# Side-chain swaps in an antibody Fv against a demethylase

The starting design is an antibody Fv modeled against a demethylase, possibly a single domain of it.

Target sequence: MLEIDNNKEFKILRLNKQEILKIGGCGICDSCNKALSNDGFMICVLFSCYCEKCYQEWYKVAINHEEDREIEKDVYENIKSKIKT

Starting design: VH: QVQLVQSGAEVKKPGASVKVSCKAFGYTFTDYDLHWVRQAPGQGLEWVGWIYPELSTTRYAQKFQGRVTMTRDTSISTAYMELSRLRSDDTAVYYCARGKTPYSGALGSWGQGTMVTVSS VL: DIQMTQSPSSVSASVGDRVTIACQASQYNPFLLNWYQQRPGKAPQLLIYKASTLQSGVPSRFSGSGSGTDFTLTINSLQPEDFATYYCQQKWFGQYTFGGGTKLEIK

Predicted starting complex, target first:
């Protein structure tokens, strides 16, 4: 599990396939429906796991809204806790 | 005031397609996922899919994959849901709904619904 | 596959009663479970989000709670306008699932 720093202050976790399965993912990009060939990008504010291409496309246009910060934090802490156990 | 206004009722024959519109008011249309949820007469709510209007990216429920297409026109703040190869069991009220926040999973605002009747 | 099992499918109650509606999720995710009210002939309305947070304008007689995969909606001291159908709903990796609904009827 690798936390991805970004200048938009999103909580992004780069996860391998074992970590994705551990948190209940199924190894598919939640944006394009294609199987993940590499690590996935867990976008905590969306509660979604994207392939790198779909993550980069989303990141270019995404705006961090204060209204979403509480739910993003809750998802992020829950996911980190699940991976650690 | 957030408002979602849907197109009028449709009557279709089996095998046809239907396209329902949802015009958004009172917020930045491209910032929020827009969902489609249907309800057959006397039945429960069934999620059809969502569109993220900024990117036109979509996610569909497995049941509808290959039959549904969600699109939008950002110049008029309008989303569309097209359902093809209609069957009688596609008869339902179709709702559009916006997330409570730009990215959350709670559906905070709902359109009035569009009745789609599929009859042989 | 994520599934939501909602019970009971219907309940009869009187004004002033306390009613509890249950929703069981197939996966633990209390932060994304939501509750909706649908009055006859109307669109659904958000009632509770994140398992226990009341939507603005929702009366305090409504409450939500949950632990693990088990969630409840409680209505204390039923009012005439509370006779409606109630749905739970969850988001899980880009998918949305509703419970089967609970119809609350006048006894």
């Amino acid at each position: 599990m690798l936390e991805i720093d970004n200048n938009k202050e999103f909580k992004i976790l780069r996860l391998n396939k074992q970590e994705i399965l551990k948190i209940g993912g199924c190894g598919i990009c939640d944006s394009c429906n294609k199987a993940l060939s590499n690590d996935g990008f867990m976008i905590c504010v969306l509660f979604s796991c994207y392939c790198e291409k779909c993550y980069q496309e989303w990141y270019k246009v995404a705006i961090n809204h204060e209204e979403d910060r509480e739910i993003e934090k809750d998802v992020y802490e829950n996911i980190k806790s699940k991976i650690k156990t | 005031q957030v408002q979602l206004v849907q197109s009028g009722a449709e009557v279709k024959k089996p095998g046809a397609s239907v396209k329902v519109s949802c015009k958004a008011f009172g917020y930045t249309f491209t910032d929020y996922d827009l969902h489609w949820v249907r309800q057959a007469p006397g039945q429960g709510l069934e999620w059809v899919g969502w569109i993220y209007p900024e990117l036109s990216t979509t996610r569909y429920a497995q049941k509808f994959q290959g039959r549904v297409t969600m699109t939008r026109d950002t110049s008029i703040s309008t989303a569309y849901m097209e359902l093809s190869r209609l069957r009688s069991d596609d008869t339902a009220v179709y709702y559009c709904a916006r997330g409570k926040t730009p990215y959350s999973g709670a559906l905070g605002s709902w359109g009035q619904g569009t009745m789609v009747t599929v009859s042989s | 596959d994520i599934q939501m099992t909602q019970s009971p499918s219907s309940v009869s109650a009187s004004v002033g009663d306390r009613v509890t509606i249950a929703c069981q999720a197939s996966q633990y995710n209390p932060f994304l479970l939501n509750w909706y009210q649908q009055r006859p002939g109307k669109a659904p309305q958000l009632l509770i989000y994140k398992a226990s947070t009341l939507q603005s304008g929702v009366p305090s007689r409504f409450s939500g709670s949950g632990s693990g995969t088990d969630f409840t909606l409680t209505i204390n001291s039923l009012q005439p306008e509370d006779f409606a159908t109630y749905y739970c709903q969850q988001k899980w990796f880009g998918q949305y699932t509703f419970g089967g609904g609970t119809k609350l009827e006048i006894k």

All structures here are computed, and every verdict on binding is a prediction drawn from the modeled interface, not a measurement. H: and L: mark the binder's heavy and light chains, numbered sequentially; target residues have no prefix.

In CDR-H3, H:Tyr103 rests among Phe10, Val45, Leu46 and Trp58, while H:Pro102 meets His65 and H:Thr101 hydrogen-bonds to Asp68. CDR-H2 touches Val61 and forms a salt bridge from H:Arg59 to Asp30. The light chain surrounds Phe47 with L:Asn29, L:Leu32, L:Trp92 and L:Phe93, and L:Lys50 pairs with Glu70. Each mutant is compared with its parent, the best design so far.

## H:L107F

H:L107F is predicted to stabilize the complex, and the mutant becomes the parent. Neither leucine nor phenylalanine at this CDR-H3 position touches the target consistently, so the contacts do not explain the gain.

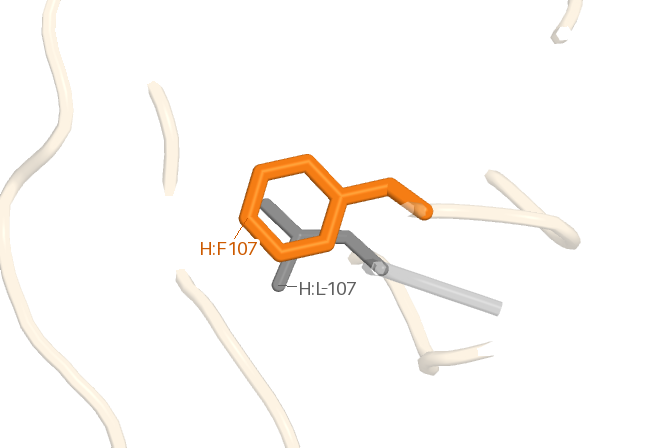
H:L107F, with the old side chain gray and the new one orange; target residues, blue in close-ups, are too distant to appear here. Dashes in these pictures mark polar contacts in a single prediction; the description keeps to bonds found in a majority of the models.

## L:P30E/L:F93G

Computed binding goes down sharply with L:P30E/L:F93G, and the parent stays. L:Glu30 gains a salt bridge to Lys82 where proline had no steady contact. In CDR-L3, glycine keeps the backbone hydrogen bond to Phe47 but gives up the ring's packing against Ile23, Gly24, Gly25, Asp30, Met42 and Cys49. That loss probably outweighs the new charge pair, though the swaps are not separated.

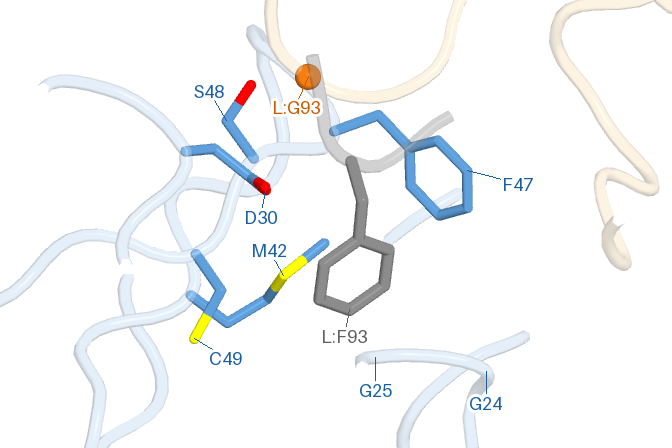
L:F93G beside Gly24, Gly25, Met42, Phe47 and Cys49.

## H:K100R/L:L32F

The H:K100R/L:L32F mutant is predicted to improve binding, and both swaps carry forward. In CDR-L1, the parent's leucine touches Phe47, whereas L:Phe32 also reaches Ile71. H:Arg100 grazes Glu67 and Ile71, where lysine made no lasting contact, and L:Lys91 and L:Phe93 pick up Ser48. A larger ring plausibly suits this hydrophobic patch, but either swap could be responsible.

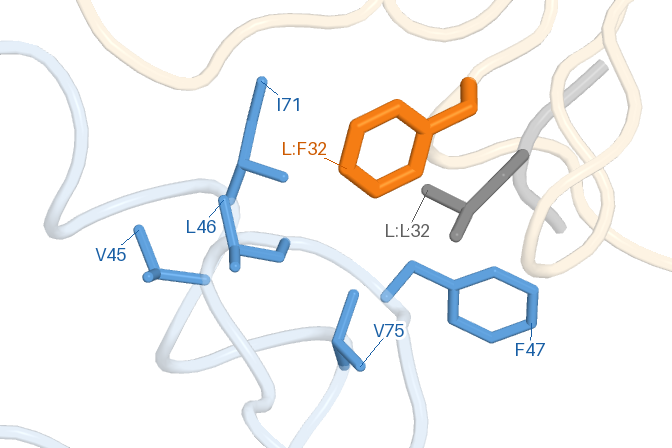
L:L32F near Val45, Leu46, Phe47, Ile71 and Val75.

## H:P102L

H:P102L is predicted to destabilize the complex severely and is dropped. Proline lies against His65 and Glu67; leucine keeps only His65. Elsewhere, H:Tyr103 loses Phe10, and L:Asn29 and L:Lys91 stop packing against Phe47. These scattered losses suggest that leucine shifts how CDR-H3 and its neighbors sit.

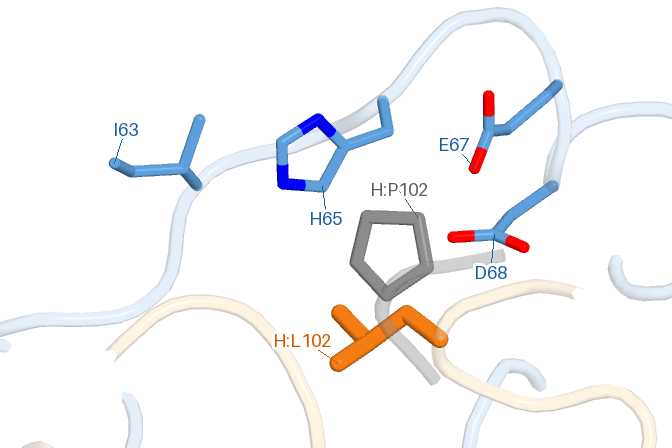
H:P102L alongside Ile63, His65, Glu67 and Asp68.

## H:D33Y/H:E54A

With H:D33Y/H:E54A, computed binding goes up, giving a new parent. H:Asp33 in CDR-H1 had no steady partner, but tyrosine packs against Leu46 and hydrogen-bonds to Tyr50 and Trp58. Its ring seems to span the gap and deliver a hydroxyl to them. H:Ala54 touches Val61 as glutamate did. H:Arg59 trades its Asp30 salt bridge for a hydrogen bond to the Cys29 backbone.

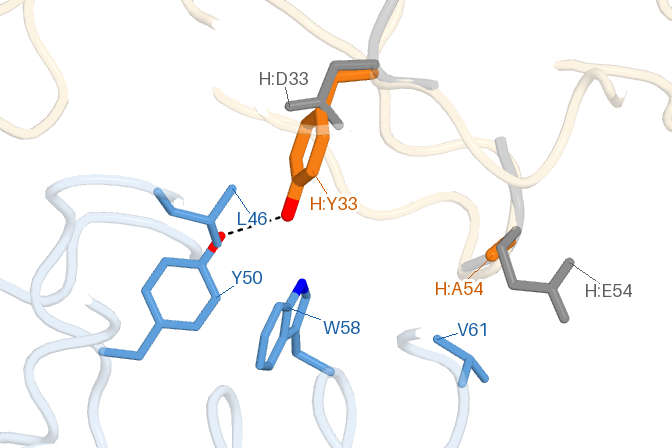
H:D33Y/H:E54A with Leu46, Tyr50, Trp58 and Val61.

## H:Y33D

The reversion H:Y33D is predicted to impair binding, so tyrosine stays. Aspartate loses the contacts with Leu46, Tyr50 and Trp58, and the returning salt bridge from H:Arg59 to Asp30 does not compensate. Because H:Ala54 remains, this mutant isolates a contribution from the tyrosine.

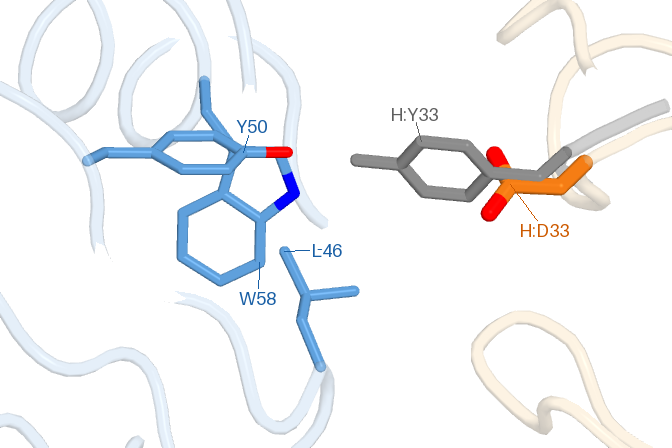
H:Y33D facing Leu46, Tyr50 and Trp58.

## H:Y33E/H:R100K

Computed binding goes down for H:Y33E/H:R100K, and neither swap is kept. Glutamate only brushes Leu46 and makes neither of tyrosine's hydrogen bonds. Neither H:Arg100 nor H:Lys100 has a steady contact in this comparison, so the missing tyrosine is the likelier cause.

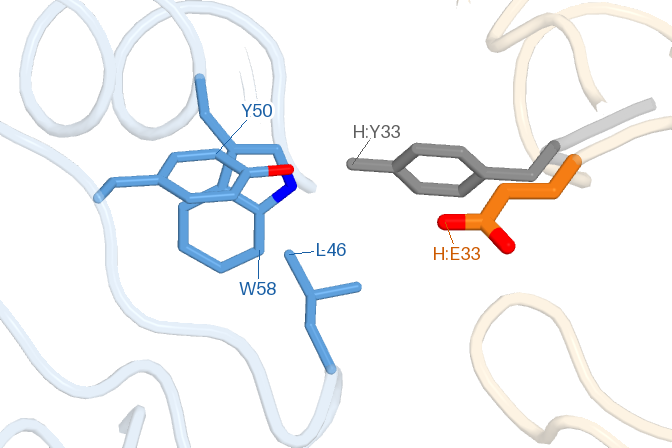
H:Y33E next to Leu46, Tyr50 and Trp58.

## H:Y33D/L:W92Y

Together, H:Y33D/L:W92Y are predicted to destabilize the complex greatly, and the parent stands. Aspartate again forfeits the H:Tyr33 contacts. In CDR-L3, L:Tyr92 still meets Phe47 but lacks tryptophan's packing against Gly24 and its hydrogen bond to that backbone. The drop exceeds that of H:Y33D alone, suggesting that the indole's shape and NH donor matter.

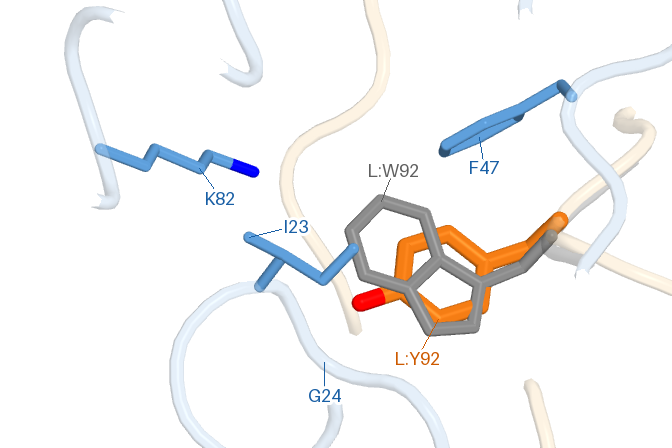
L:W92Y among Ile23, Gly24, Phe47 and Lys82.

## H:P102L/L:F93G

The pair H:P102L/L:F93G is predicted to impair binding and is set aside. L:Gly93 loses the ring's broad packing, leaving just a backbone hydrogen bond with Phe47. H:Leu102 keeps His65 and loses Glu67, but now touches Ile63 and bonds to Asp68 through its backbone. The penalty is milder than for H:P102L alone, although the parent differs, so these effects do not appear simply to add.

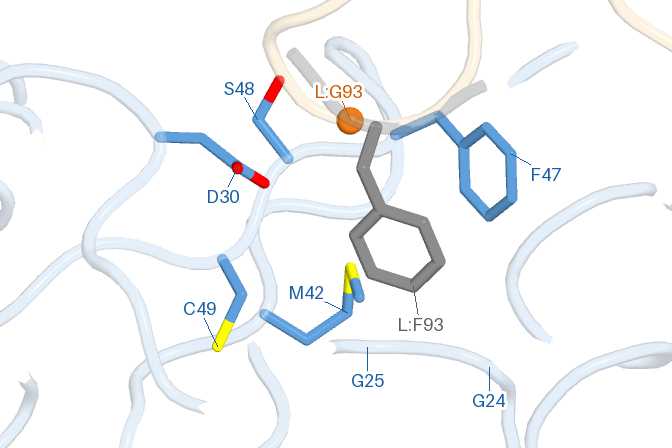
L:F93G with Gly24, Gly25, Asp30, Met42, Phe47 and Cys49.

## H:Y103L

H:Y103L leaves computed binding about level, and the parent keeps tyrosine. Leucine holds on to Phe10, Val45, Leu46 and Trp58 while giving up His65, Asp68 and the hydrogen bond to the Ile63 backbone. Filling the hydrophobic pocket therefore seems more important than reaching its polar rim.

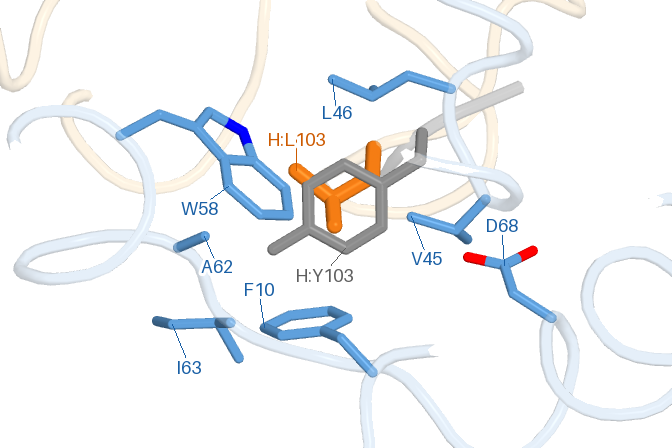
H:Y103L amid Phe10, Val45, Leu46, Trp58 and Ile63.

## H:S56G

H:S56G is predicted to make little difference to binding and is not adopted. Neither serine nor glycine at this CDR-H2 position engages the target steadily, which fits the flat result.

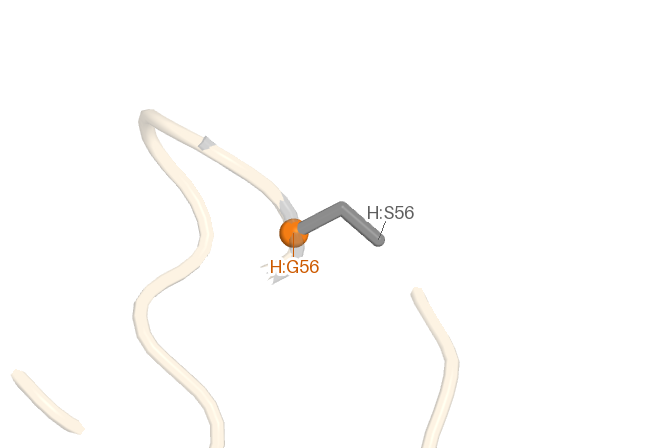
H:S56G, with no target residue near enough to draw.

## H:P102H/L:F31I

Computed binding holds roughly steady with H:P102H/L:F31I, so the parent is unchanged. Histidine preserves proline's packing against His65 and Glu67, adding a side-chain hydrogen bond to Glu67 and backbone bonds to Glu67 and Asp68. In CDR-L1, the smaller L:Ile31 keeps Asp74 and Val75 but loses Ile71 and Asn78. A gain may offset a loss, or both swaps may be neutral.

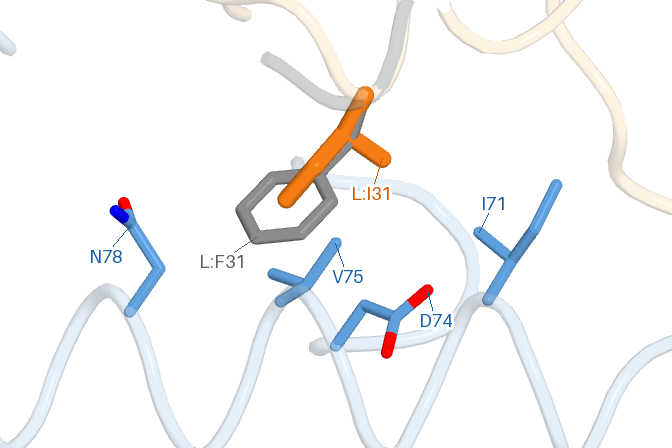
L:F31I beside Ile71, Asp74, Val75 and Asn78.

## H:Y103S/L:F31E

H:Y103S/L:F31E is predicted to destabilize the complex and is discarded. Serine hydrogen-bonds to Asp68 but retains only Val45 from the hydrophobic pocket. L:Glu31 loses all of phenylalanine's contacts along the target helix, perhaps repelled by Asp74. Both swaps remove nonpolar packing, and their shares of the loss are unresolved.

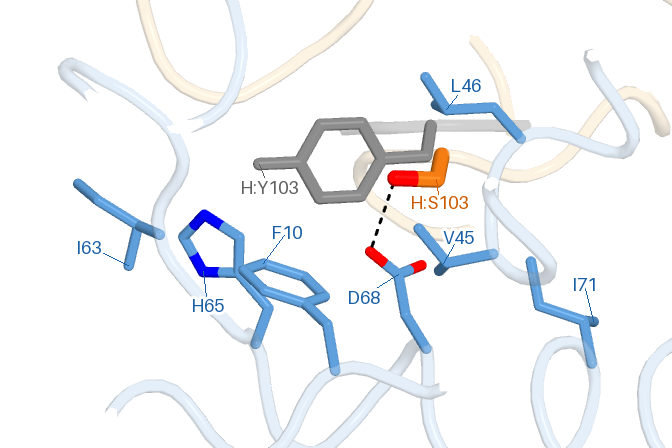
H:Y103S near Phe10, Val45, Leu46, His65 and Asp68.

## H:Y33L

With H:Y33L, computed binding goes down, and tyrosine is retained. Leucine makes only glancing contact with Leu46, and its side chain cannot hydrogen-bond to Tyr50 or Trp58. Since aspartate and glutamate also fall short, the site appears to reward tyrosine's combination of reach, ring and hydroxyl.

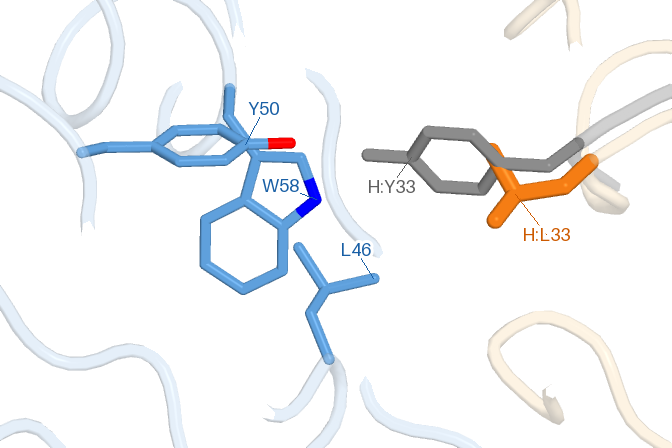
H:Y33L opposite Leu46, Tyr50 and Trp58.

## H:W50N

Predicted stability of the complex is essentially unchanged by H:W50N, which is not carried forward. Asparagine loses tryptophan's contact with Ser31. H:Tyr33 also loses its bond to Tyr50, while H:Tyr52 leaves Val61 and H:Leu55 leaves Glu57. The contacts do not explain why this costs so little.

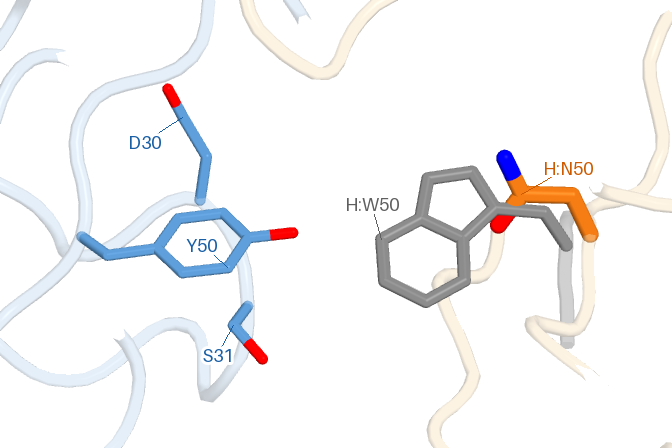
H:W50N by Asp30, Ser31 and Tyr50.

## The resulting design

The best design carries H:D33Y/H:E54A/H:K100R/H:L107F/L:L32F. Its computed binding is far better than that of the start, and its interface is predicted with confidence.

Final design: VH: QVQLVQSGAEVKKPGASVKVSCKAFGYTFTDYYLHWVRQAPGQGLEWVGWIYPALSTTRYAQKFQGRVTMTRDTSISTAYMELSRLRSDDTAVYYCARGRTPYSGAFGSWGQGTMVTVSS VL: DIQMTQSPSSVSASVGDRVTIACQASQYNPFFLNWYQQRPGKAPQLLIYKASTLQSGVPSRFSGSGSGTDFTLTINSLQPEDFATYYCQQKWFGQYTFGGGTKLEIK

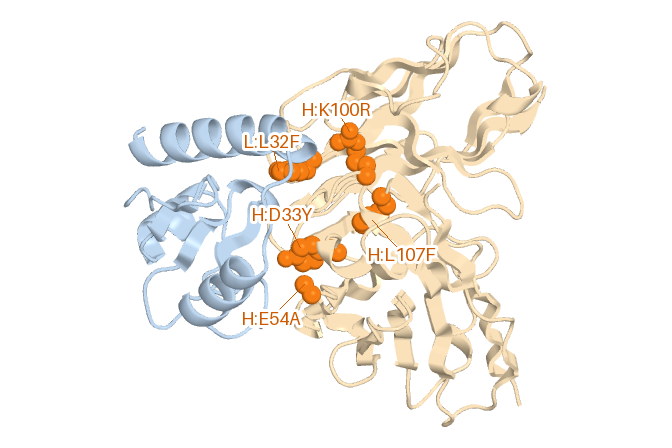
The whole final complex, with the target pale blue, the binder pale orange and side chains that differ from the start as orange spheres.

## What this target wants from a binder

The predictions favor large nonpolar side chains around Leu46 and Phe47, supported by hydrogen bonds. H:Tyr33 has the clearest support, outperforming aspartate, glutamate and leucine. The pocket around H:Tyr103 seems to need hydrophobic bulk, with leucine serving about as well.

On the light chain, the models favor L:Trp92 against Gly24, L:Phe93 across Met42 and Cys49, and L:Phe32 between Phe47 and Ile71. Phenylalanine, or perhaps isoleucine, suits the site of L:Phe31. These preferences all come from paired swaps and are less certain. H:Phe107 is favored despite having no steady target contact, while H:Trp50 and H:Ser56 tolerate the swaps tried.

The predictions argue against leucine in place of H:Pro102, though histidine is tolerated alongside L:F31I. They also disfavor trading the rings of H:Tyr33, H:Tyr103, L:Phe31 or L:Phe93 for small or acidic residues: every mutant that does so has lower computed binding, even when it gains a salt bridge or hydrogen bond.